# Mutating a nanobody against a bacterial BMC domain-containing protein

The target was a bacterial BMC domain-containing protein, with this sequence: MDAIGLIEVIGYVAAIEASDACLKSANVNIVRVDKVGAGIVTLTICGDVGAVKAALEAGEIAASRVGTLRTSHIIPRIHNEVTNALFKTKEPKVCEVSEDKEKNFEIFLSYTS

The starting binder was a nanobody (VHH): QVQLVESGGGLVQAGGSLRLSCAASGFTFSDLSTYWYRQAPGKEREWVAAIAADTGIIRYADSVKGRFTISRDNAKNTVYLQMNSLKPEDTAVYYCNVLDRVDGYPSRRYWGQGTQVTVSA

Predicted structure:
Amino acid sequence: MDAIGLIEVIGYVAAIEASDACLKSANVNIVRVDKVGAGIVTLTICGDVGAVKAALEAGEIAASRVGTLRTSHIIPRIHNEVTNALFKTKEPKVCEVSEDKEKNFEIFLSYTS
Amino acid sequence: QVQLVESGGGLVQAGGSLRLSCAASGFTFSDLSTYWYRQAPGKEREWVAAIAADTGIIRYADSVKGRFTISRDNAKNTVYLQMNSLKPEDTAVYYCNVLDRVDGYPSRRYWGQGTQVTVSA
């Protein structure tokens, strides 16, 4: 069962730096990147709980270095009943361990405009 | 109740050294990532250094790399910032803070009140 991590930042530079740090520090995937207005960008990552915790620590520091970290969040384990109700999949497709970090970064960059 | 108290600031000549301390109550520094920020008069608060809770990763702002060292003494529940080769542009109020992330909840920062560092030419 995978964990989900969330990092919310202000500014594109902070979001890029956080994404890069997350992907380089642990075996996690970027699930999505949401641009919610007023320069606020939300990064959602997934992986095993240890990987997500390590990635969040690295991403939080990276975002703080170059911009404003608003908040971060971890849901370390989703109960099977919640998973079955929300995601009707035999295997969670949302969070596959990926070695293609360039693809995850390209998804993030699609929010540049 | 989470509380942070900075100490160790003061007046020092350029080229000198100071060691700042951040003492905590209501939590353990080994559990939370700790950051140092500073704010000079008329300027925005800027990040200086950080030490991660679990991974122990340490990062510095480019302006202080090689001169400043962040460390953590878990036995004393204290985080330090050793500042060497100080320059007049290092003059600022220095703040420590922690990023408190409780599983299932959004993270929150807790700030100290700050300690003044003044570096004379």

Residues are numbered sequentially along each chain, not by an antibody scheme. All structures and binding outcomes here were computed, and none was measured.

The site had two parts. A target helix, spanning G50 to R65 and bearing the acidic E57 and E60, faced the binder's CDR2, Y35 of CDR1 and W47 of the framework. Beside it, target loop residue L69 and a strand from T71 to P76 met CDR3, which also reached across to the helix.

Each variant was made from, and compared with, the best design so far, called the template.

## 1. D54Y

D54Y, in CDR2, ranked higher than the starting design and became the template. The aspartate had placed its negative charge close to target E57. Tyrosine kept the backbone hydrogen bond to E57 and lay against target G50, K53 and A54. Both relief of charge repulsion and better coverage of the helix probably helped.

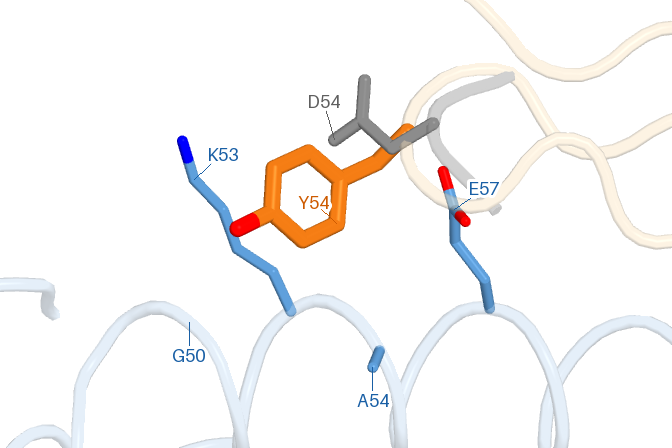
D54Y, with the old side chain in gray, the new one in orange, and target G50, K53, A54 and E57 in blue. Here and below, any dashes link polar atoms that lie close in one sampled model; some don't hold up in repeat predictions, and the text doesn't count them.

## 2. S107L and R109V

Together, the CDR3 mutations S107L and R109V were strongly disfavored by the calculation. In the template, S107 hydrogen-bonded to target T71 and S72 through its backbone and hydroxyl, while R109 bonded to target S64. The variant could not be placed reliably on the target. Neither new side chain can form hydrogen bonds, a plausible cause, but their separate effects were unresolved.

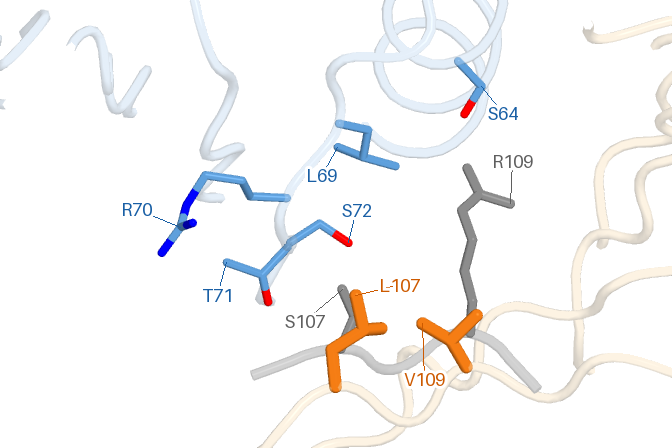
S107L and R109V laid onto the template's pose, near target S64, T71 and S72.

## 3. A53K

With A53K in CDR2, the ranking was essentially unchanged, and the template kept its alanine. Both residues bonded to target E57 through the backbone. Lysine formed no salt bridge with that glutamate, a reminder that opposite charges can be neighbors without pairing.

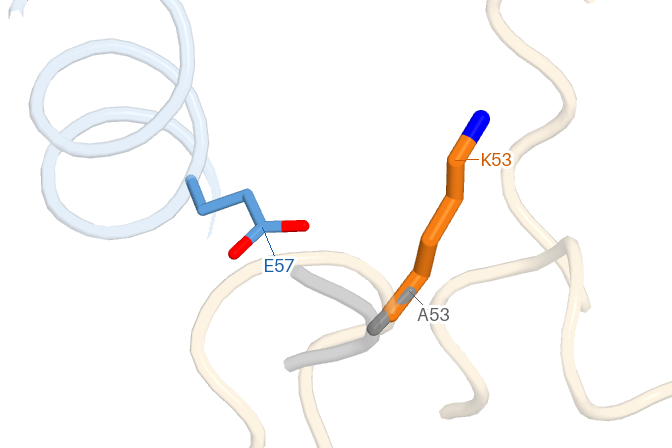
A53K beside target E57.

## 4. L99Y

The CDR3 mutation L99Y gave a poorer predicted binder. Leucine had rested against target E60 and L69. Tyrosine kept those contacts and extended to target T71 and S72, hydrogen-bonding to both, but binder S107 lost its bonds to T71. The larger residue seems to have gained its contacts at a neighbor's expense.

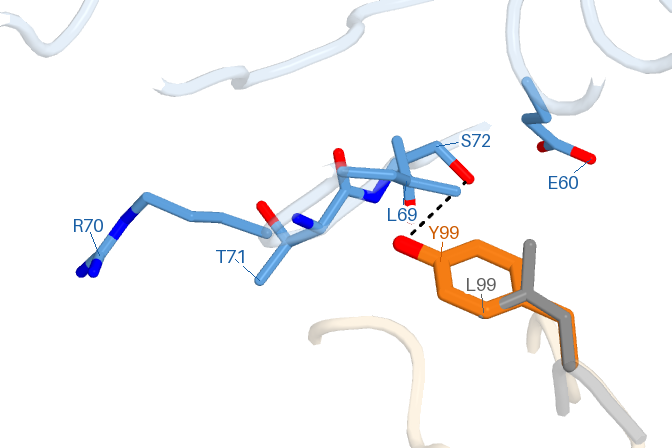
L99Y with target E60, L69, T71 and S72.

## 5. S107Y

S107Y, in CDR3, came out far behind in the prediction. Tyrosine leaned on target R70 and T71, but the serine's hydrogen bonds disappeared, including its backbone pairing with target S72. Binder R101 also lost contact with target L56 and H73, and binder W47 with target S64. The ring was probably too bulky to let the loop lie along the strand.

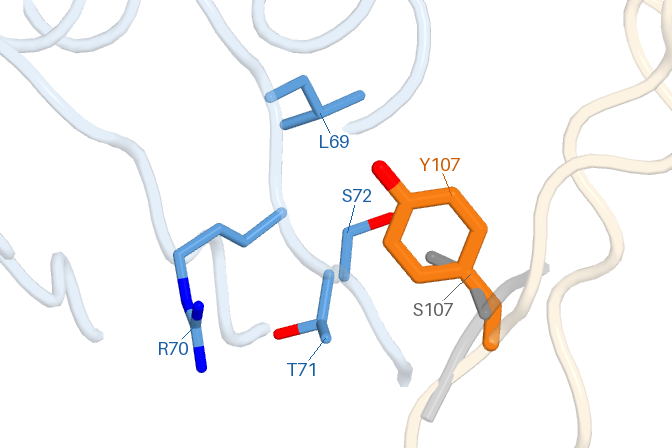
S107Y alongside target L69, R70, T71 and S72.

## 6. Y54Q and S107T

Combining Y54Q in CDR2 with S107T in CDR3 was expected to reduce affinity. Threonine, which also carries a hydroxyl, reproduced the serine's contacts with target T71 and S72. Glutamine gave up the tyrosine's packing against target G50, K53 and A54, and binder A53 lost its bond to target E57. The contacts pointed toward position 54, although neither mutation was tested alone.

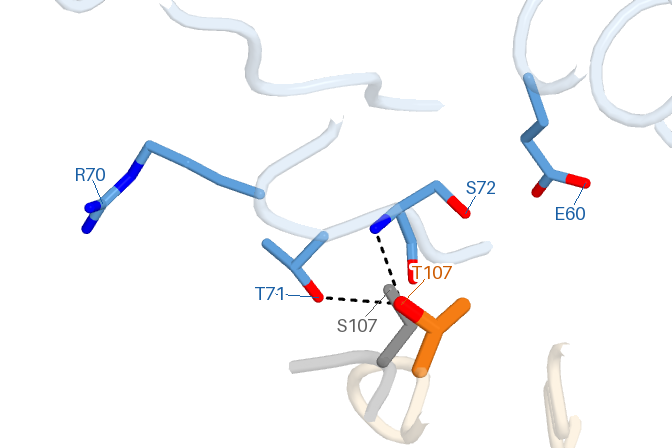
S107T with target E60, R70, T71 and S72.

## 7. R59K and Y105F

The variant carrying R59K in CDR2 and Y105F in CDR3 ranked about level with the template and was not kept. Lysine lay against target I61 as arginine had. Y105 had made a backbone hydrogen bond to target H73, whereas phenylalanine only grazed S72 and H73. These conservative changes appeared to be tolerated, at least as a pair.

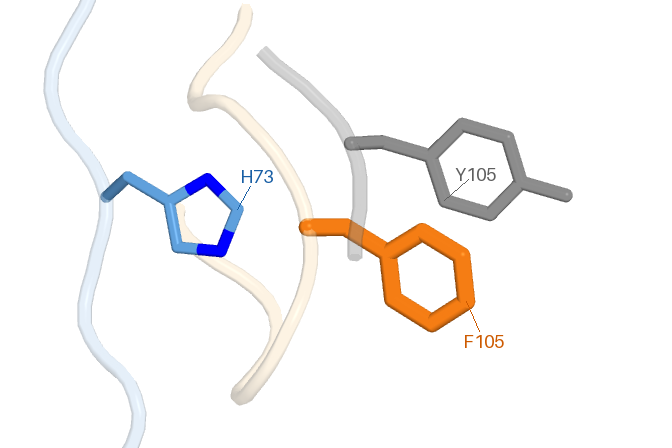
Y105F next to target H73.

## 8. R101Y

R101Y, in CDR3, ranked far lower. Arginine had spanned both parts of the site, forming a salt bridge with target E60, bonding to S72 and touching L56, H73 and I74. The tyrosine variant had no dependable predicted arrangement. A rigid, neutral ring presumably could not replace a long, flexible chain ending in a positive charge.

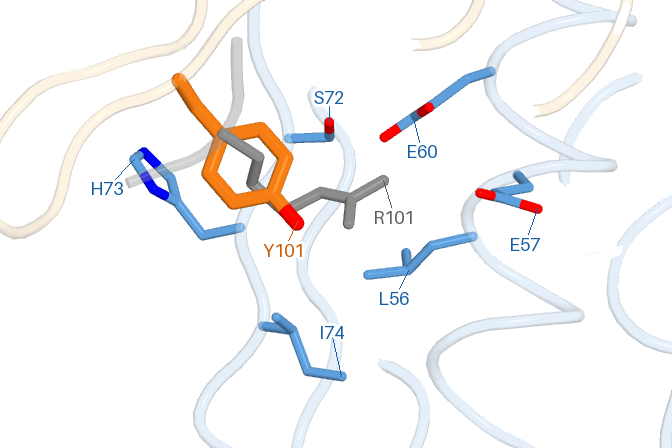
R101Y among target L56, E60, S72, H73 and I74.

## 9. S107D

The calculation heavily disfavored S107D in CDR3. Aspartate still touched and hydrogen-bonded to target S72, but it lost the backbone pairing and the bonds to T71, and it brought a negative charge close to target E60. Binder R101 also came away from target L56, H73 and I74. Repulsion may have unsettled the loop even with a fairly small side chain.

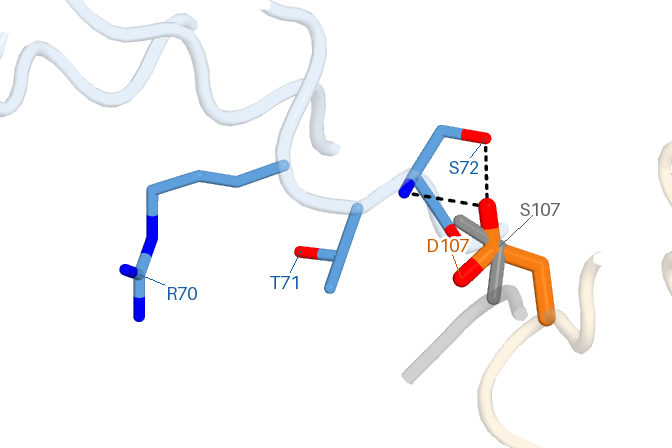
S107D beside target R70, T71 and S72.

## 10. A53G and G104H

A53G in CDR2 and G104H in CDR3 together came out ahead in the prediction, and both joined Y54 in the template. Position 53 kept its backbone bond to target E57. G104 had made a backbone bond to target H73, while histidine paired with the backbone of I74 and nestled against I75 and P76. That added packing is a plausible explanation, though glycine's flexibility at 53 could also have contributed.

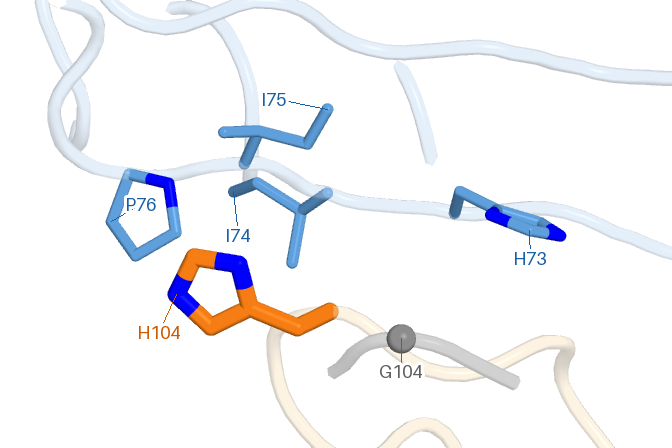
G104H with target H73, I74, I75 and P76.

## 11. L99R

L99R, in CDR3, was a much poorer predicted binder. Arginine retained leucine's contact with target L69 and formed a salt bridge with target E60, already the partner of binder R101. Among other shifts, R101 lost its packing against target L56 and I74. The two arginines may have crowded or repelled each other, costing more than the new bridge supplied.

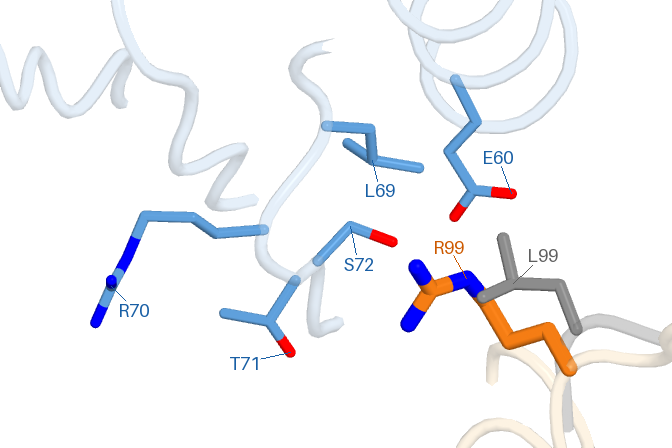
L99R near target E60, L69, T71 and S72.

## 12. Y35W

The CDR1 mutation Y35W ranked lower. Tyrosine had touched target I61 and S64. Tryptophan left I61, bonded to S64 and occupied target E60 and L69, while binder L99 moved off those two residues toward target T71 and S72. The bigger ring apparently displaced a neighbor that was already well placed.

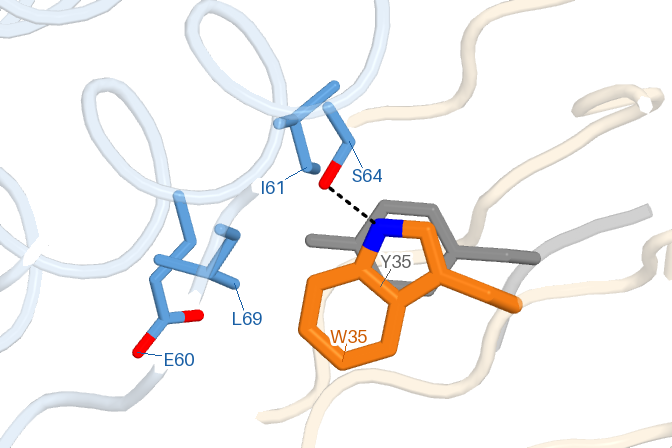
Y35W with target E60, I61, S64 and L69.

## 13. A52N

A52N, in CDR2, was expected to reduce affinity sharply. Alanine had sat against target E57, and no trustworthy placement emerged for the asparagine variant. There may have been too little room for a larger, polar group here, just where the next binder residues bonded to E57.

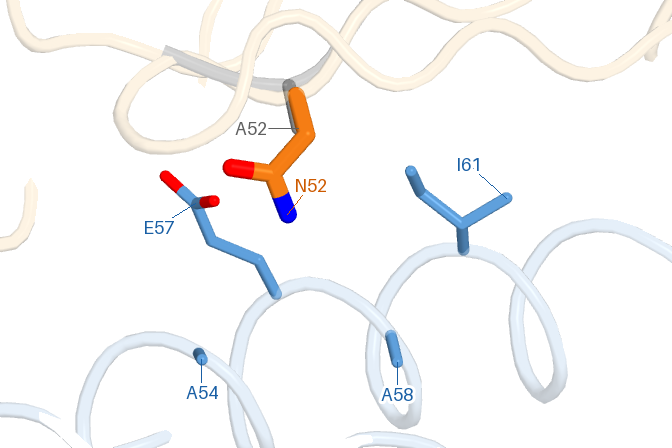
A52N laid onto the template's pose, by target A54, E57, A58 and I61.

## 14. Y54M

Y54M, in CDR2, came out behind in the prediction. Tyrosine had covered target G50 and K53, whereas methionine touched K53 and A54, keeping the backbone bond to E57. Farther away, CDR3 contacts shifted, and binder H104 lost its pairing with target I74. A flat ring may suit the helix surface at G50 better than a flexible hydrophobic chain does.

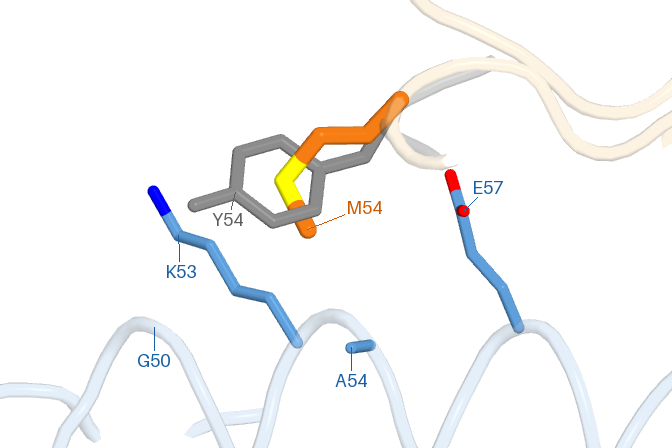
Y54M with target G50, K53, A54 and E57.

## 15. D100Y

The calculation favored D100Y in CDR3, and it was added to the template. Neither residue made a lasting contact with the target, although binder Y35 gained a hydrogen bond to the backbone of target I61. The contacts at position 100 did not explain the result; an indirect effect on loop shape is possible.

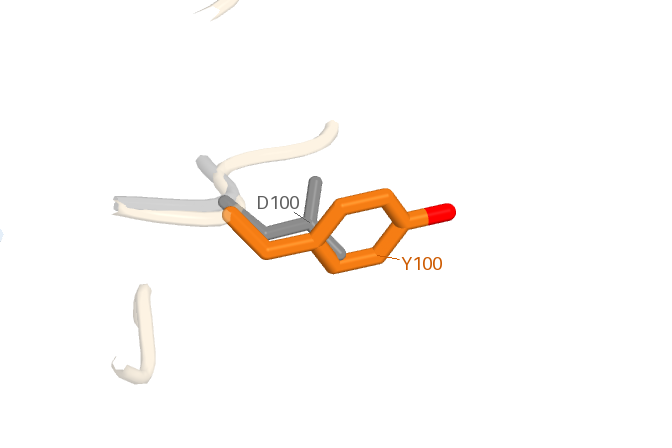
D100Y, with the old binder laid onto the new pose and no target residue close enough to draw.

## 16. Y54S and R101Y

Pairing Y54S in CDR2 with R101Y in CDR3 produced a far poorer predicted binder, whose position on the target was uncertain. The mutations removed both the ring covering target G50 and K53 and the charge paired with target E60. R101Y had been strongly disfavored alone and could account for the result, so little could be learned about serine.

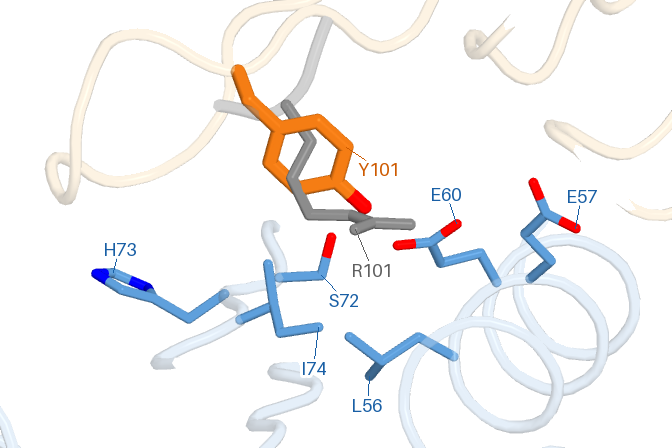
R101Y laid onto the template's pose, among target L56, E60, H73 and I74.

## 17. Y54T and H104G

Y54T in CDR2, together with the CDR3 reversion H104G, ranked lower. Threonine added a hydrogen bond to target E57 but left G50 and K53, and binder G53 lost its own bond to E57. Glycine at 104 preserved the backbone pairing with target I74 but not the contact with P76. Lost packing at either position could have been responsible.

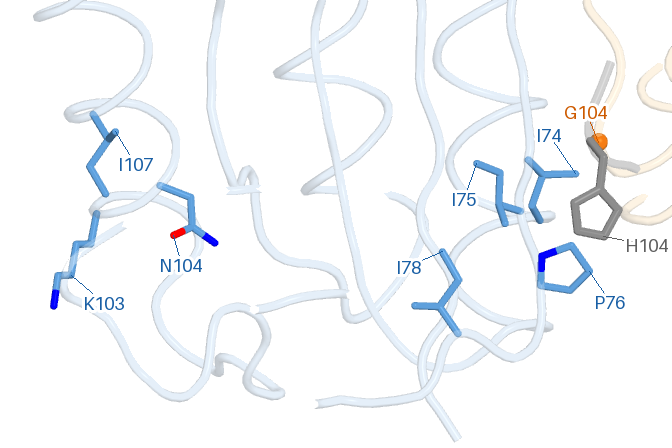
H104G near target I74, I75, P76 and I78.

## 18. R101I

R101I, in CDR3, fell far behind in the prediction, and the complex could not be modelled with confidence. Isoleucine is hydrophobic, but it has neither arginine's reach across target L56, H73 and I74 nor a charge for E60. As with tyrosine, nonpolar surface did not seem to be enough.

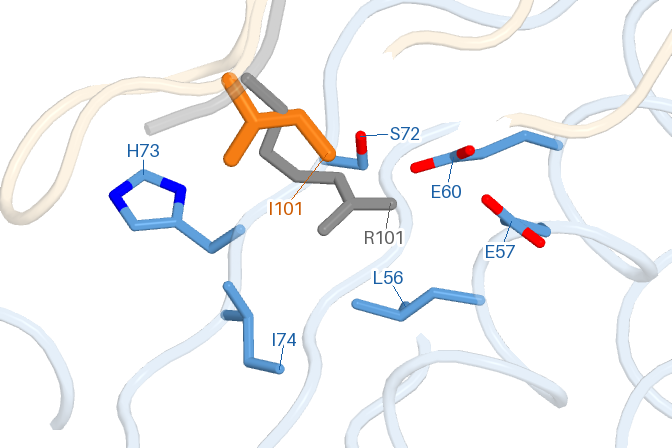
R101I laid onto the template's pose, with target L56, E60, H73 and I74.

## 19. G53T

The CDR2 mutation G53T was disfavored by the calculation. The backbone bond to target E57 persisted, and binder Y54 gained contact with target A54, so the contacts offered no clear reason. Threonine's branched side chain may have restricted the loop's backbone.

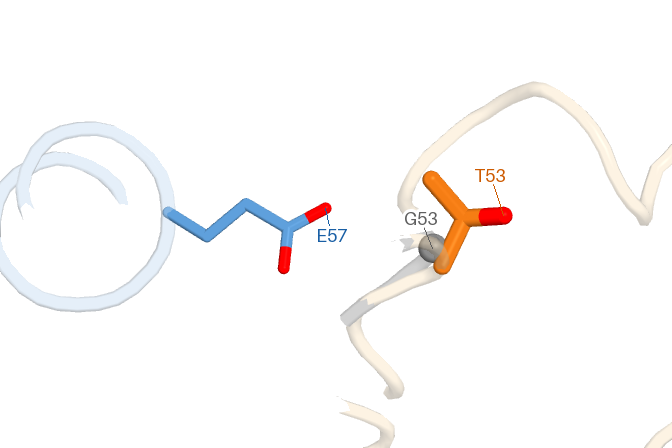
G53T beside target E57.

## The final design

The best design was variant 15, carrying A53G, D54Y, D100Y and G104H. It ranked far higher than the starting nanobody, and its interface was predicted with confidence.

Its sequence was: QVQLVESGGGLVQAGGSLRLSCAASGFTFSDLSTYWYRQAPGKEREWVAAIAGYTGIIRYADSVKGRFTISRDNAKNTVYLQMNSLKPEDTAVYYCNVLYRVDHYPSRRYWGQGTQVTVSA

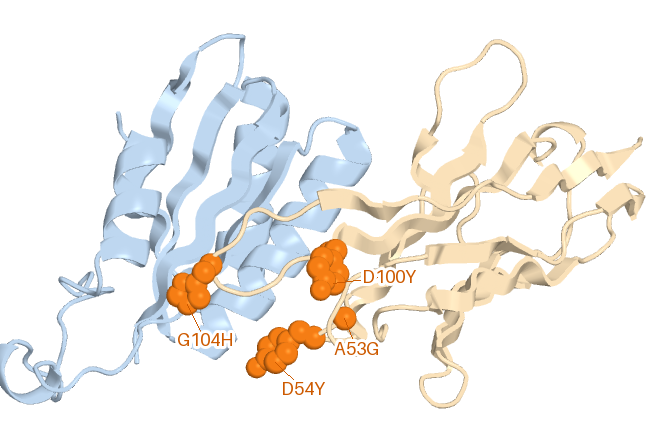
The final complex, with the target in pale blue, the binder in pale orange and the side chains that differ from the start as orange spheres.

## What this target wants from a binder

In CDR3, the predictions favored arginine at 101, pairing with target E60 while spanning helix and strand, and a small hydroxyl-bearing residue at 107, bonding to target T71 and S72. Serine served there, and threonine kept the contacts but was tried only in a lower-ranked pair. Histidine at 104, against target P76, was favored together with glycine at 53. Tyrosine at 100 was favored without steadily touching the target.

Along the helix, the calculation preferred tyrosine at binder position 54, over target G50 and K53, and a small residue at 52, with the backbone of 53 to 55 bonding to target E57. Binder Y35 and L99 ranked above their larger replacements.

The predictions argued against acidic side chains near target E57 or E60, bulk at binder positions 52 and 107, a second arginine at E60, and replacing binder R101. New hydrogen bonds or salt bridges did not raise the ranking when neighboring residues lost their contacts in exchange.